The binder covers a surface of HmrR, an HTH-type transcriptional regulator from Pseudoalteromonas, that runs from a patch of helices onto neighboring strands and loops. All structures here are models of the two proteins together, and every binding outcome is predicted from them rather than measured.

Target sequence: MFIGEFSKRVGTTTKTVRYYEAIGLLPEAKRQGRYRVYDERYIETVKQIRLAQSLGFSLNQIKQLCQGANINYGLPKHVLLTALSEREAQLKTQIAKCQQQLNDIKNFNLLLENSNCA

Starting binder: DPLHFTEGDQMAFYDMVFQSAQAMSKDDFIRYLRALLRLAIRLGSRKFARMVARATEIVTDIAADDEEEPPDEEYLRLLRDVLRRAERAAN

Computed backbone of the complex, before any changes:
């Protein structure tokens, strides 16, 4: 399908699709005359790439996940599940760190209030 | 070369330039690219100049072969000028 229809189906701009091609996330498009032709097999793959970006994956991380894999009809399920599990663990660690900092602020405020020097 | 860039740093740079090209006016983006090139030259970093060249090339190729809009020849001329100068600074 032509880039206009492909971009519409994946929910992004033609410039973003061409950017993904330029950086190696998508294979080089075939040509019909001067027009780019994209395989509909990559529709799900691009949607999943964009979802991964929204979850905090960098394009480099996504490129590493795709390396050496068949990405027709989406990213490999096992690779995605492993990456999502690791991202969840990272987010849980960040939440715990933020909770500890909030507790420390609470304790520091209590210390200042009890000092009667401020 | 005074600067060191991981593969991840390079990809982040290309993405930053691509996003800037979408967010800025054409005139502002040309000024932005020229500023990046001046910085690469001032630092004496051939690696950074090469990264500026690659980022500029990607944006130029996208702009030159846009199937939805007629080419902006003055913008392309300015982009190609930055690319040529960045390639020279990288050598």
């Amino acid at each position: 399908m032509f880039i206009g229809e492909f971009s519409k189906r994946v929910g992004t701009t033609t410039k973003t699709v061409r950017y993904y091609e330029a950086i190696g996330l998508l294979p080089e498009a075939k040509r019909q005359g001067r027009y780019r032709v994209y395989d509909e097999r990559y529709i799900e793959t691009v949607k999943q790439i964009r979802l991964a970006q929204s979850l905090g994956f960098s394009l480099n991380q996504i490129k590493q996940l795709c390396q050496g894999a068949n990405i027709n009809y989406g990213l490999p399920k096992h690779v995605l599940l492993t990456a999502l599990s690791e991202r969840e663990a990272q987010l849980k660690t960040q939440i715990a760190k933020c909770q500890q900092q909030l507790n420390d602020i609470k304790n520091f405020n209590l210390l200042l209030e009890n000092s009667n020097c401020a | 070369d005074p600067l060191h860039f991981t593969e991840g740093d390079q990809m982040a740079f290309y993405d930053m330039v691509f996003q800037s090209a979408q967010a800025m006016s054409k005139d502002d983006f040309i000024r932005y690219l020229r500023a990046l090139l001046r910085l690469a030259i001032r630092l004496g970093s051939r690696k950074f100049a090469r990264m500026v060249a690659r980022a500029t090339e990607i944006v130029t190729d996208i702009a030159a072969d846009d199937e939805e809009e007629p080419p902006d020849e003055e913008y392309l001329r300015l982009l190609r000028d930055v690319l040529r100068r960045a390639e020279r600074a990288a050598n």

The target's helices present Lys15, Thr16, Arg18, Tyr19, Ala22, Ile23, Leu59 and Asn60 to the binder's first and third helices. Alongside, target Arg31, Tyr35 and Arg36 meet an acidic loop that follows the third helix. Each trial makes substitutions in the parent sequence, the best binder up to that point.

## Trial 1: Positions 11 and 67

Met11Lys with Glu67Asp is predicted to diminish binding sharply. In the parent, Met11 rests against target Ile23, Leu59 and Asn60, while loop residue Glu67 lies on target Tyr35 and holds Arg36 by a salt bridge and a backbone hydrogen bond. The variant cannot be placed reliably. Lysine may be unwelcome on a largely hydrophobic patch, or aspartate too short for the arginine.

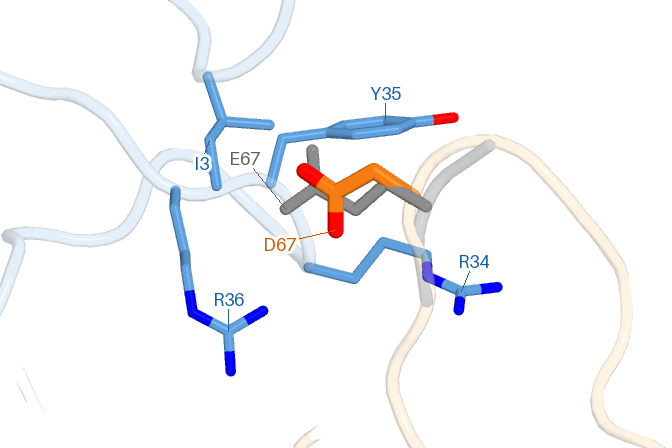
Glu67Asp laid onto the parent's pose near target Tyr35 and Arg36, with the old side chain gray, the new one orange and target residues blue. Here and below, any dashes link polar atoms that lie close in one sampled model; only those that persist from model to model count as bonds in the text.

## Trial 2: Positions 54 and 62

Arg54Met and Ile62Pro make the design far less likely to bind, by the model, and no dependable pose emerges. Both sit in the third helix, where Arg54 hydrogen-bonds to the backbone of target Ala22 and Ile62 nestles among target Lys15, Arg18 and Tyr19. Methionine cannot donate that bond, and proline probably distorts the helix.

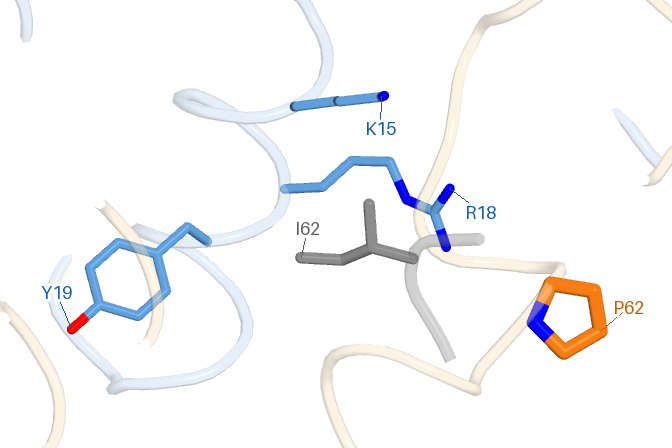
Ile62Pro overlaid on the parent's pose beside target Lys15, Arg18 and Tyr19.

## Trial 3: Positions 15 and 63

With Asp15Tyr and Ala63Trp, predicted binding is stronger. In the first helix, Tyr15 keeps the aspartate's backbone hydrogen bond to target Tyr19 and its contact with Leu59, and adds packing against Tyr19 and a hydrogen bond to Gln53. A ring with a polar tip plausibly suits this partly greasy surface better than a carboxylate. Trp63 reaches target Lys15, where alanine had no lasting contact, and binder Asp66 gains a salt bridge to that lysine. Both substitutions enter the parent sequence.

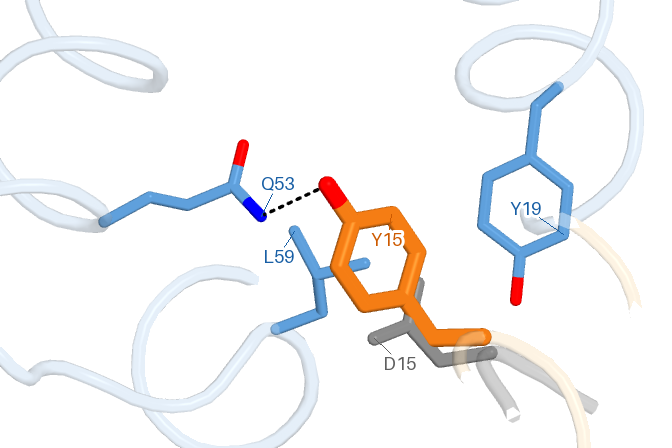
Asp15Tyr with target Tyr19, Gln53 and Leu59.

## Trial 4: Positions 8 and 63

Gly8Asn plus Trp63Glu is predicted to destabilize the complex. Gly8, in the first helix, only grazes target Asn60, whereas asparagine packs there and hydrogen-bonds to target Ser58. Glu63 replaces the tryptophan's packing on target Lys15 with a salt bridge, and binder Asp66 loses its own. The two acids may compete for one lysine, but the contacts do not clearly explain the decline. The parent stays.

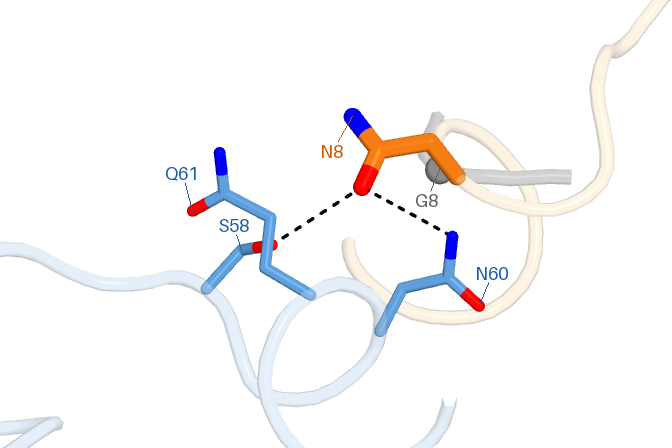
Gly8Asn near target Ser58 and Asn60.

## Trial 5: Positions 6 and 22

Thr6Ser and Gln22Glu leave predicted binding essentially unchanged, so neither is kept. Loop position 6 makes no persistent contact with either side chain. In the first helix, Gln22 brushes target Thr13 and Lys15, and glutamate forms a hydrogen bond to Thr13. Such a bond may gain little when water can satisfy the same groups.

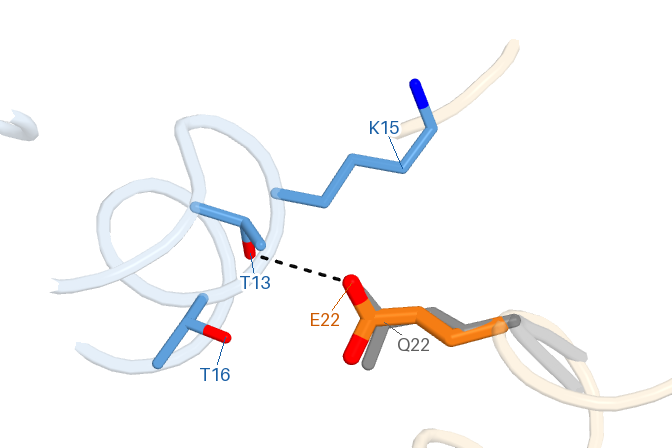
Gln22Glu beside target Thr13, Lys15 and Thr16.

## Trial 6: Positions 8 and 22

Paired with Gly8Ala, Gln22Glu leaves the design about as likely to bind as the parent, by the model. Glu22 again bonds to target Thr13, and alanine's methyl group turns a glancing contact with target Asn60 into packing. These small additions bring no evident benefit, and the parent is retained.

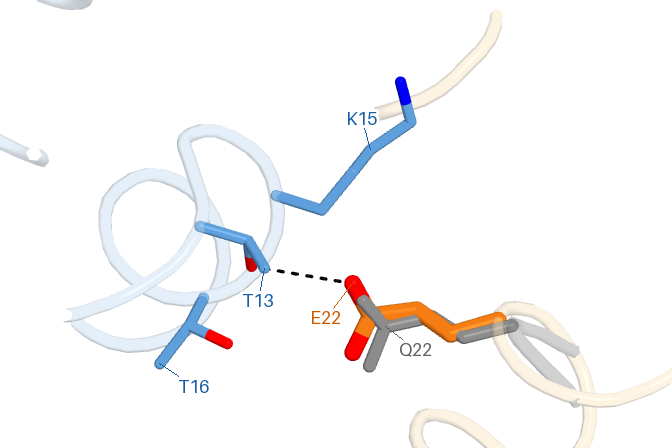
Gln22Glu with target Thr13, Lys15 and Thr16.

## Trial 7: Positions 58 and 67

Predicted binding is weaker with Ile58Val and Glu67Met. Valine preserves the third helix's contact with target Tyr19. Met67 still lies on target Tyr35 but gives up both the salt bridge and the hydrogen bond to Arg36, and binder Asp65 also loses its backbone bond to that arginine. The missing carboxylate is the likelier cause, although the smaller valine could contribute.

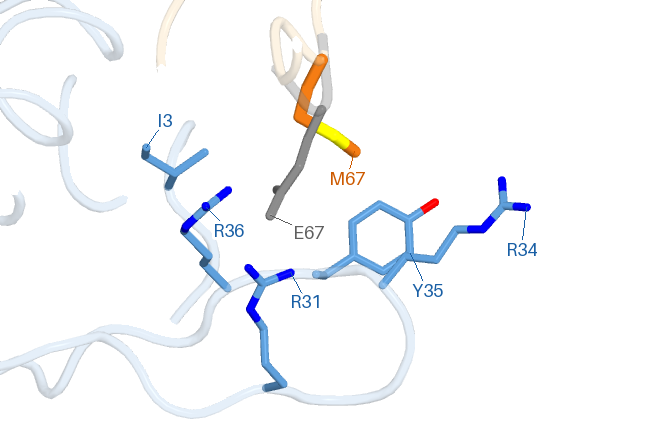
Glu67Met near target Arg34, Tyr35 and Arg36.

## Trial 8: Positions 32 and 63

Tyr32Phe with Trp63Ala is predicted to have little effect on binding. Position 32, in the second helix, has no steady contact with the target either way. Restoring Ala63 removes the packing on target Lys15 along with binder Asp66's salt bridge. Both therefore seem dispensable here, which points to Tyr15 as the main source of the gain in trial 3. The parent keeps Tyr32 and Trp63.

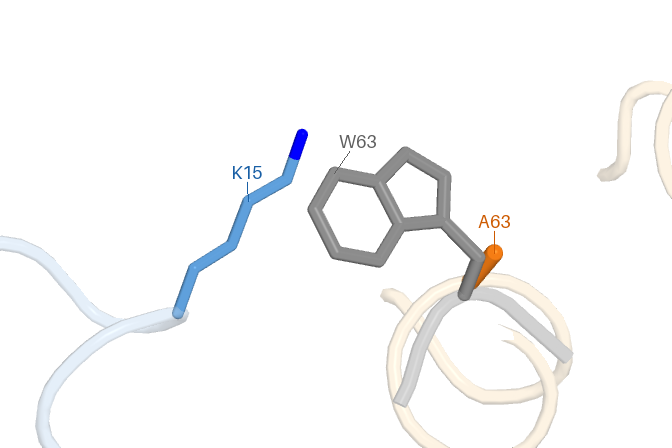
Trp63Ala next to target Lys15.

## Trial 9: Positions 7 and 62

Glu7Leu and Ile62Trp are predicted to destabilize the complex severely. Glu7, in the first helix, scarcely reaches target Asn60, whereas Ile62 is fitted against target Lys15, Arg18 and Tyr19. With no trustworthy pose the new contacts are unknown, but an indole may simply be too large for the isoleucine's place.

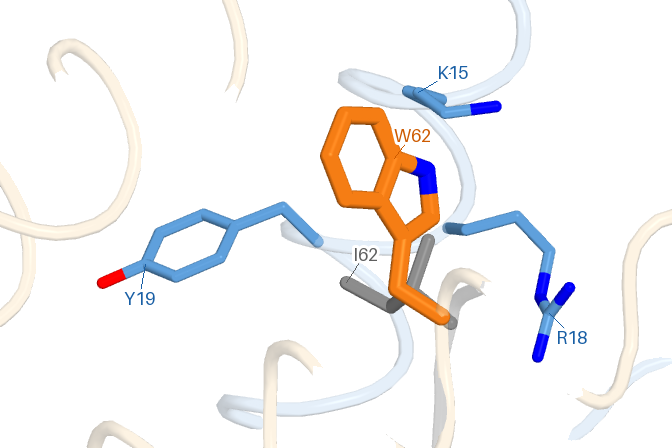
Ile62Trp superimposed on the parent's pose among target Lys15, Arg18 and Tyr19.

## Trial 10: Positions 14 and 22

Tyr14Glu together with Gln22Glu is predicted to boost binding. Position 14, in the first helix, only skims target Tyr19 before and after. Glu22 bonds to target Thr13 and now also packs against Lys15, while binder Met11 slips off target Ile23. Since Gln22Glu appeared neutral in trials 5 and 6, the gain probably needs Glu14, alone or in combination. Added negative charge may complement this basic surface. Both substitutions are carried forward.

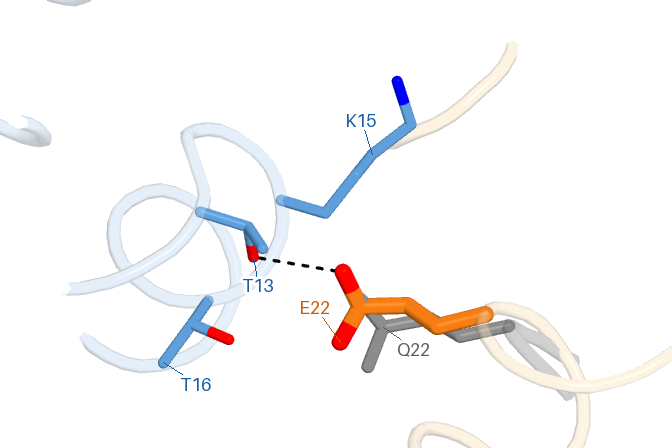
Gln22Glu alongside target Thr13, Lys15 and Thr16.

## Trial 11: Positions 62 and 66

Ile62Val and Asp66Glu, though conservative, give much weaker predicted binding. Glu66 maintains the loop's salt bridge to target Lys15. Val62 still meets target Lys15 and Arg18 but no longer reaches Tyr19, and binder Asp65 loses its backbone hydrogen bond to Arg18. This suggests that isoleucine's extra carbon helps seat the helix and adjoining loop, though the longer acid may share the blame.

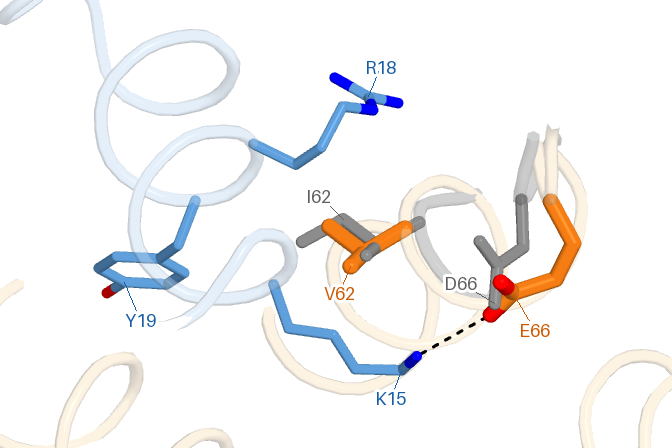
Ile62Val and Asp66Glu with target Lys15, Arg18 and Tyr19.

## Trial 12: Positions 14 and 68

By the model, a binder carrying Glu14Asp and Glu68Lys is much less likely to bind. Asp14 remains marginal to target Tyr19, like the glutamate before it. In the loop, Glu68 hydrogen-bonds to target Thr14, while lysine finds no stable partner. Reversing a charge near the target's lysine and arginines may cost more than the lost bond itself.

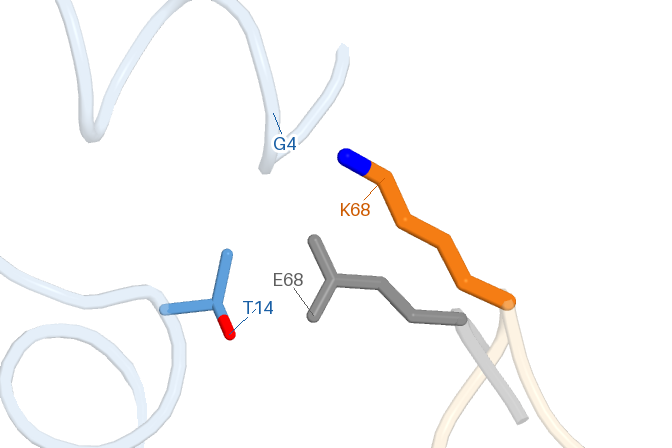
Glu68Lys near target Gly4 and Thr14.

## Trial 13: Positions 18 and 22

A large drop in predicted binding follows Phe18Tyr and Glu22Asp. Phe18 projects from the first helix onto target Lys15, Thr16 and Tyr19, and tyrosine retains only the Tyr19 contact. The shorter Asp22 loses the bond to target Thr13 and hardly meets Lys15, and binder Glu67 stops packing on target Arg36. The added hydroxyl and the shortened acid could each loosen the fit.

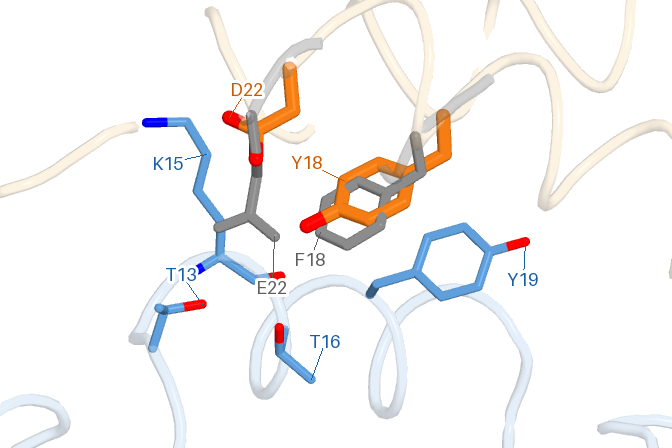
Phe18Tyr and Glu22Asp with target Thr13, Lys15, Thr16 and Tyr19.

## Trial 14: Positions 62 and 68

Ile62Pro with Glu68Gln is predicted to diminish binding greatly, and the binder's placement becomes uncertain. Glutamine removes the charge from the residue that bonds to target Thr14. Proline, shared with trial 2, is the stronger suspect, since it lacks the amide hydrogen a helix needs and is unlikely to span target Lys15, Arg18 and Tyr19 as isoleucine does.

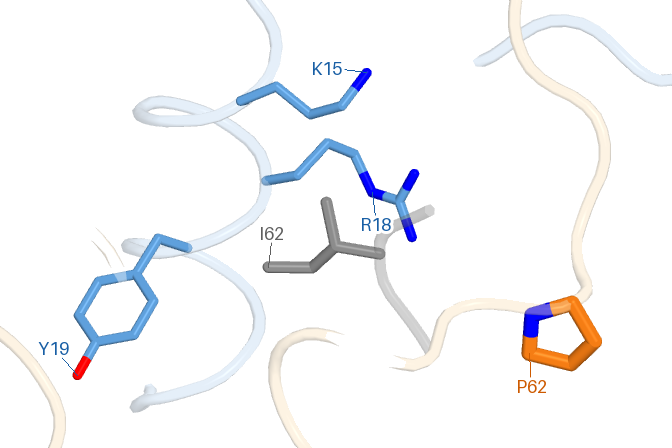
Ile62Pro mapped onto the parent's pose by target Lys15, Arg18 and Tyr19.

## Trial 15: Positions 18 and 58

Phe18Tyr and Ile58Leu make the design less likely to bind, by the model. Tyr18 now hydrogen-bonds to the backbone of target Lys15 and Thr16 and packs on Lys15 and Tyr19, but loses phenylalanine's packing on Thr16. Where Ile58 rested on target Tyr19, leucine only grazes Tyr19 and Ala22. The new polar bonds apparently fail to repay the poorer hydrophobic fit.

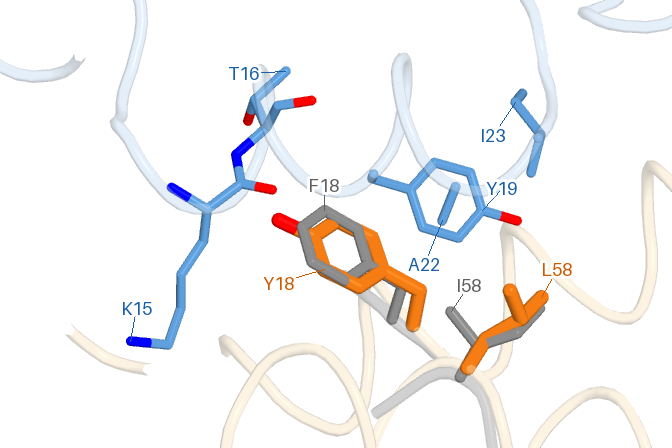
Phe18Tyr and Ile58Leu among target Lys15, Thr16, Tyr19 and Ala22.

## Trial 16: Positions 18 and 68

Phe18Glu plus Glu68Tyr is predicted to destabilize the complex markedly, leaving no credible pose. The pair removes both the ring that covers target Lys15, Thr16 and Tyr19 and the acid that bonds to target Thr14. Even with a lysine nearby, position 18 seems to need nonpolar bulk, although the loop tyrosine may also hurt.

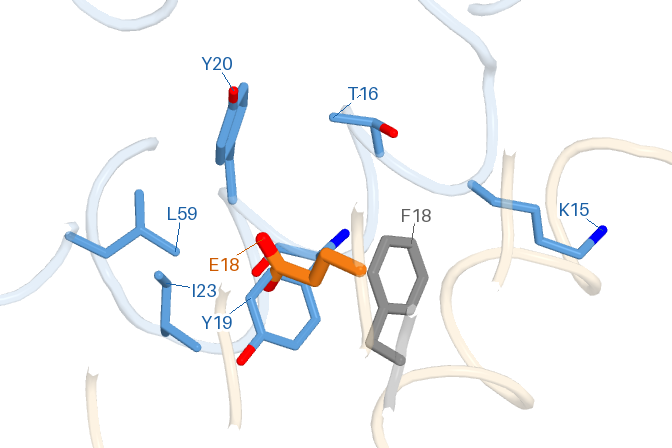
Phe18Glu placed on the parent's pose near target Lys15, Thr16 and Tyr19.

## Trial 17: Positions 65 and 66

For Asp65Asn and Asp66Ser, predicted binding is weaker. Asn65 preserves the backbone hydrogen bonds to target Arg18 and Arg36 but forfeits the salt bridges to Arg31 and Arg36. Ser66 loses the bridge to target Lys15, only brushing it and Arg18. Binder Asp61 and Glu69 pick up bridges to Arg18 and Lys15 respectively, seemingly without compensating. As Asp66's bridge appeared expendable in trial 8, Asp65's charge is probably the greater loss.

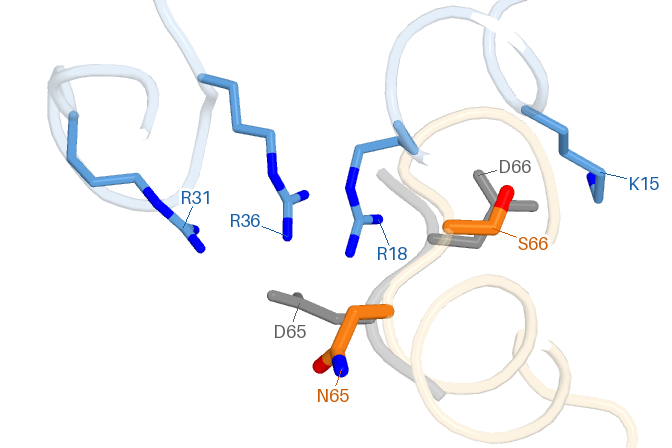
Asp65Asn and Asp66Ser with target Lys15, Arg18, Arg31 and Arg36.

## Trial 18: Positions 68 and 70

Glu68His and Pro70Glu are predicted to stabilize the complex. His68 trades the hydrogen bond to target Thr14 for packing on target Tyr35, so that bond is evidently not essential. Position 70 has no sustained contact before or after, yet binder Glu69 gains a salt bridge to target Lys15. Replacing proline may free the loop while restoring the charge removed at 68, but the two effects cannot be separated. Both are kept.

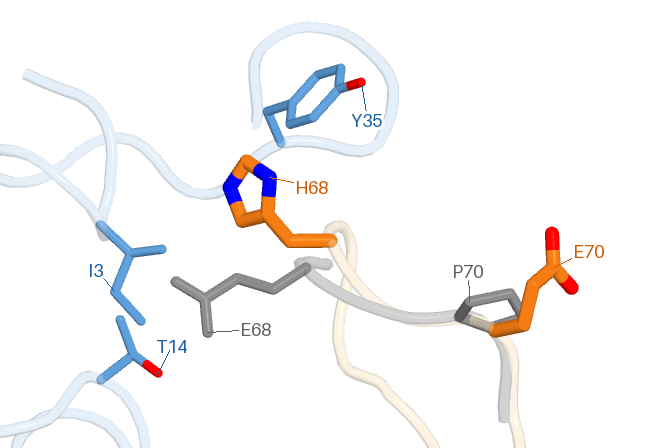
Glu68His and Pro70Glu near target Ile3, Thr14 and Tyr35.

## What the target wants

The best design comes from trial 18 and carries Tyr14Glu, Asp15Tyr, Gln22Glu, Ala63Trp, Glu68His and Pro70Glu. Its modeled interface is confident, and its predicted binding is much stronger than the starting binder's.

Final binder: DPLHFTEGDQMAFEYMVFQSAEAMSKDDFIRYLRALLRLAIRLGSRKFARMVARATEIVTDIWADDEHEEPDEEYLRLLRDVLRRAERAAN

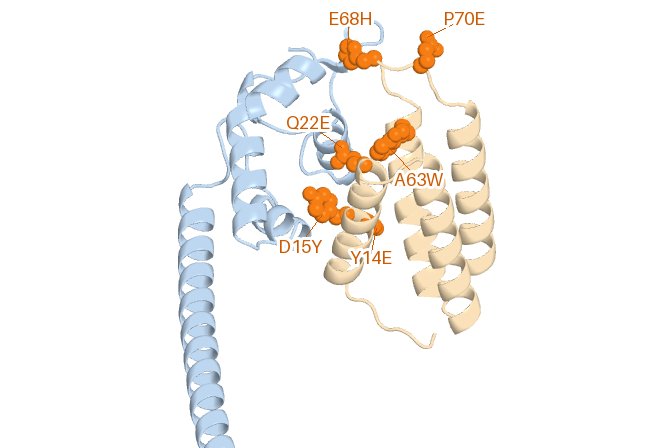
The final complex, with the target pale blue, the binder pale orange and side chains that differ from the start as orange spheres.

The predictions favor a closely fitted hydrophobic center around target Tyr19, built from binder Tyr15, Phe18, Ile58 and Ile62, with Met11 extending onto target Leu59, Asn60 and Lys63. Position 15 suits an aromatic ring whose hydroxyl can reach target Gln53, position 18 a plain phenyl ring, and positions 58 and 62 isoleucine.

Around that center they favor acids: binder Asp65 for target Arg31 and Arg36, Glu67 for Arg36, and Glu22 by Thr13, Thr16 and Lys15, accompanied by Glu14. Binder Asp66 and Glu69 also pair with target Lys15, and His68, alongside Glu70, adds packing on target Tyr35. Trp63 appears optional.

The predictions argue against proline or a change of size at 62, polar groups at 18, lysine at 11 or 68, shorter acids at 22 or 67, and loss of charge at 65 or 67. Because every substitution was tried with a partner, these preferences remain inferences.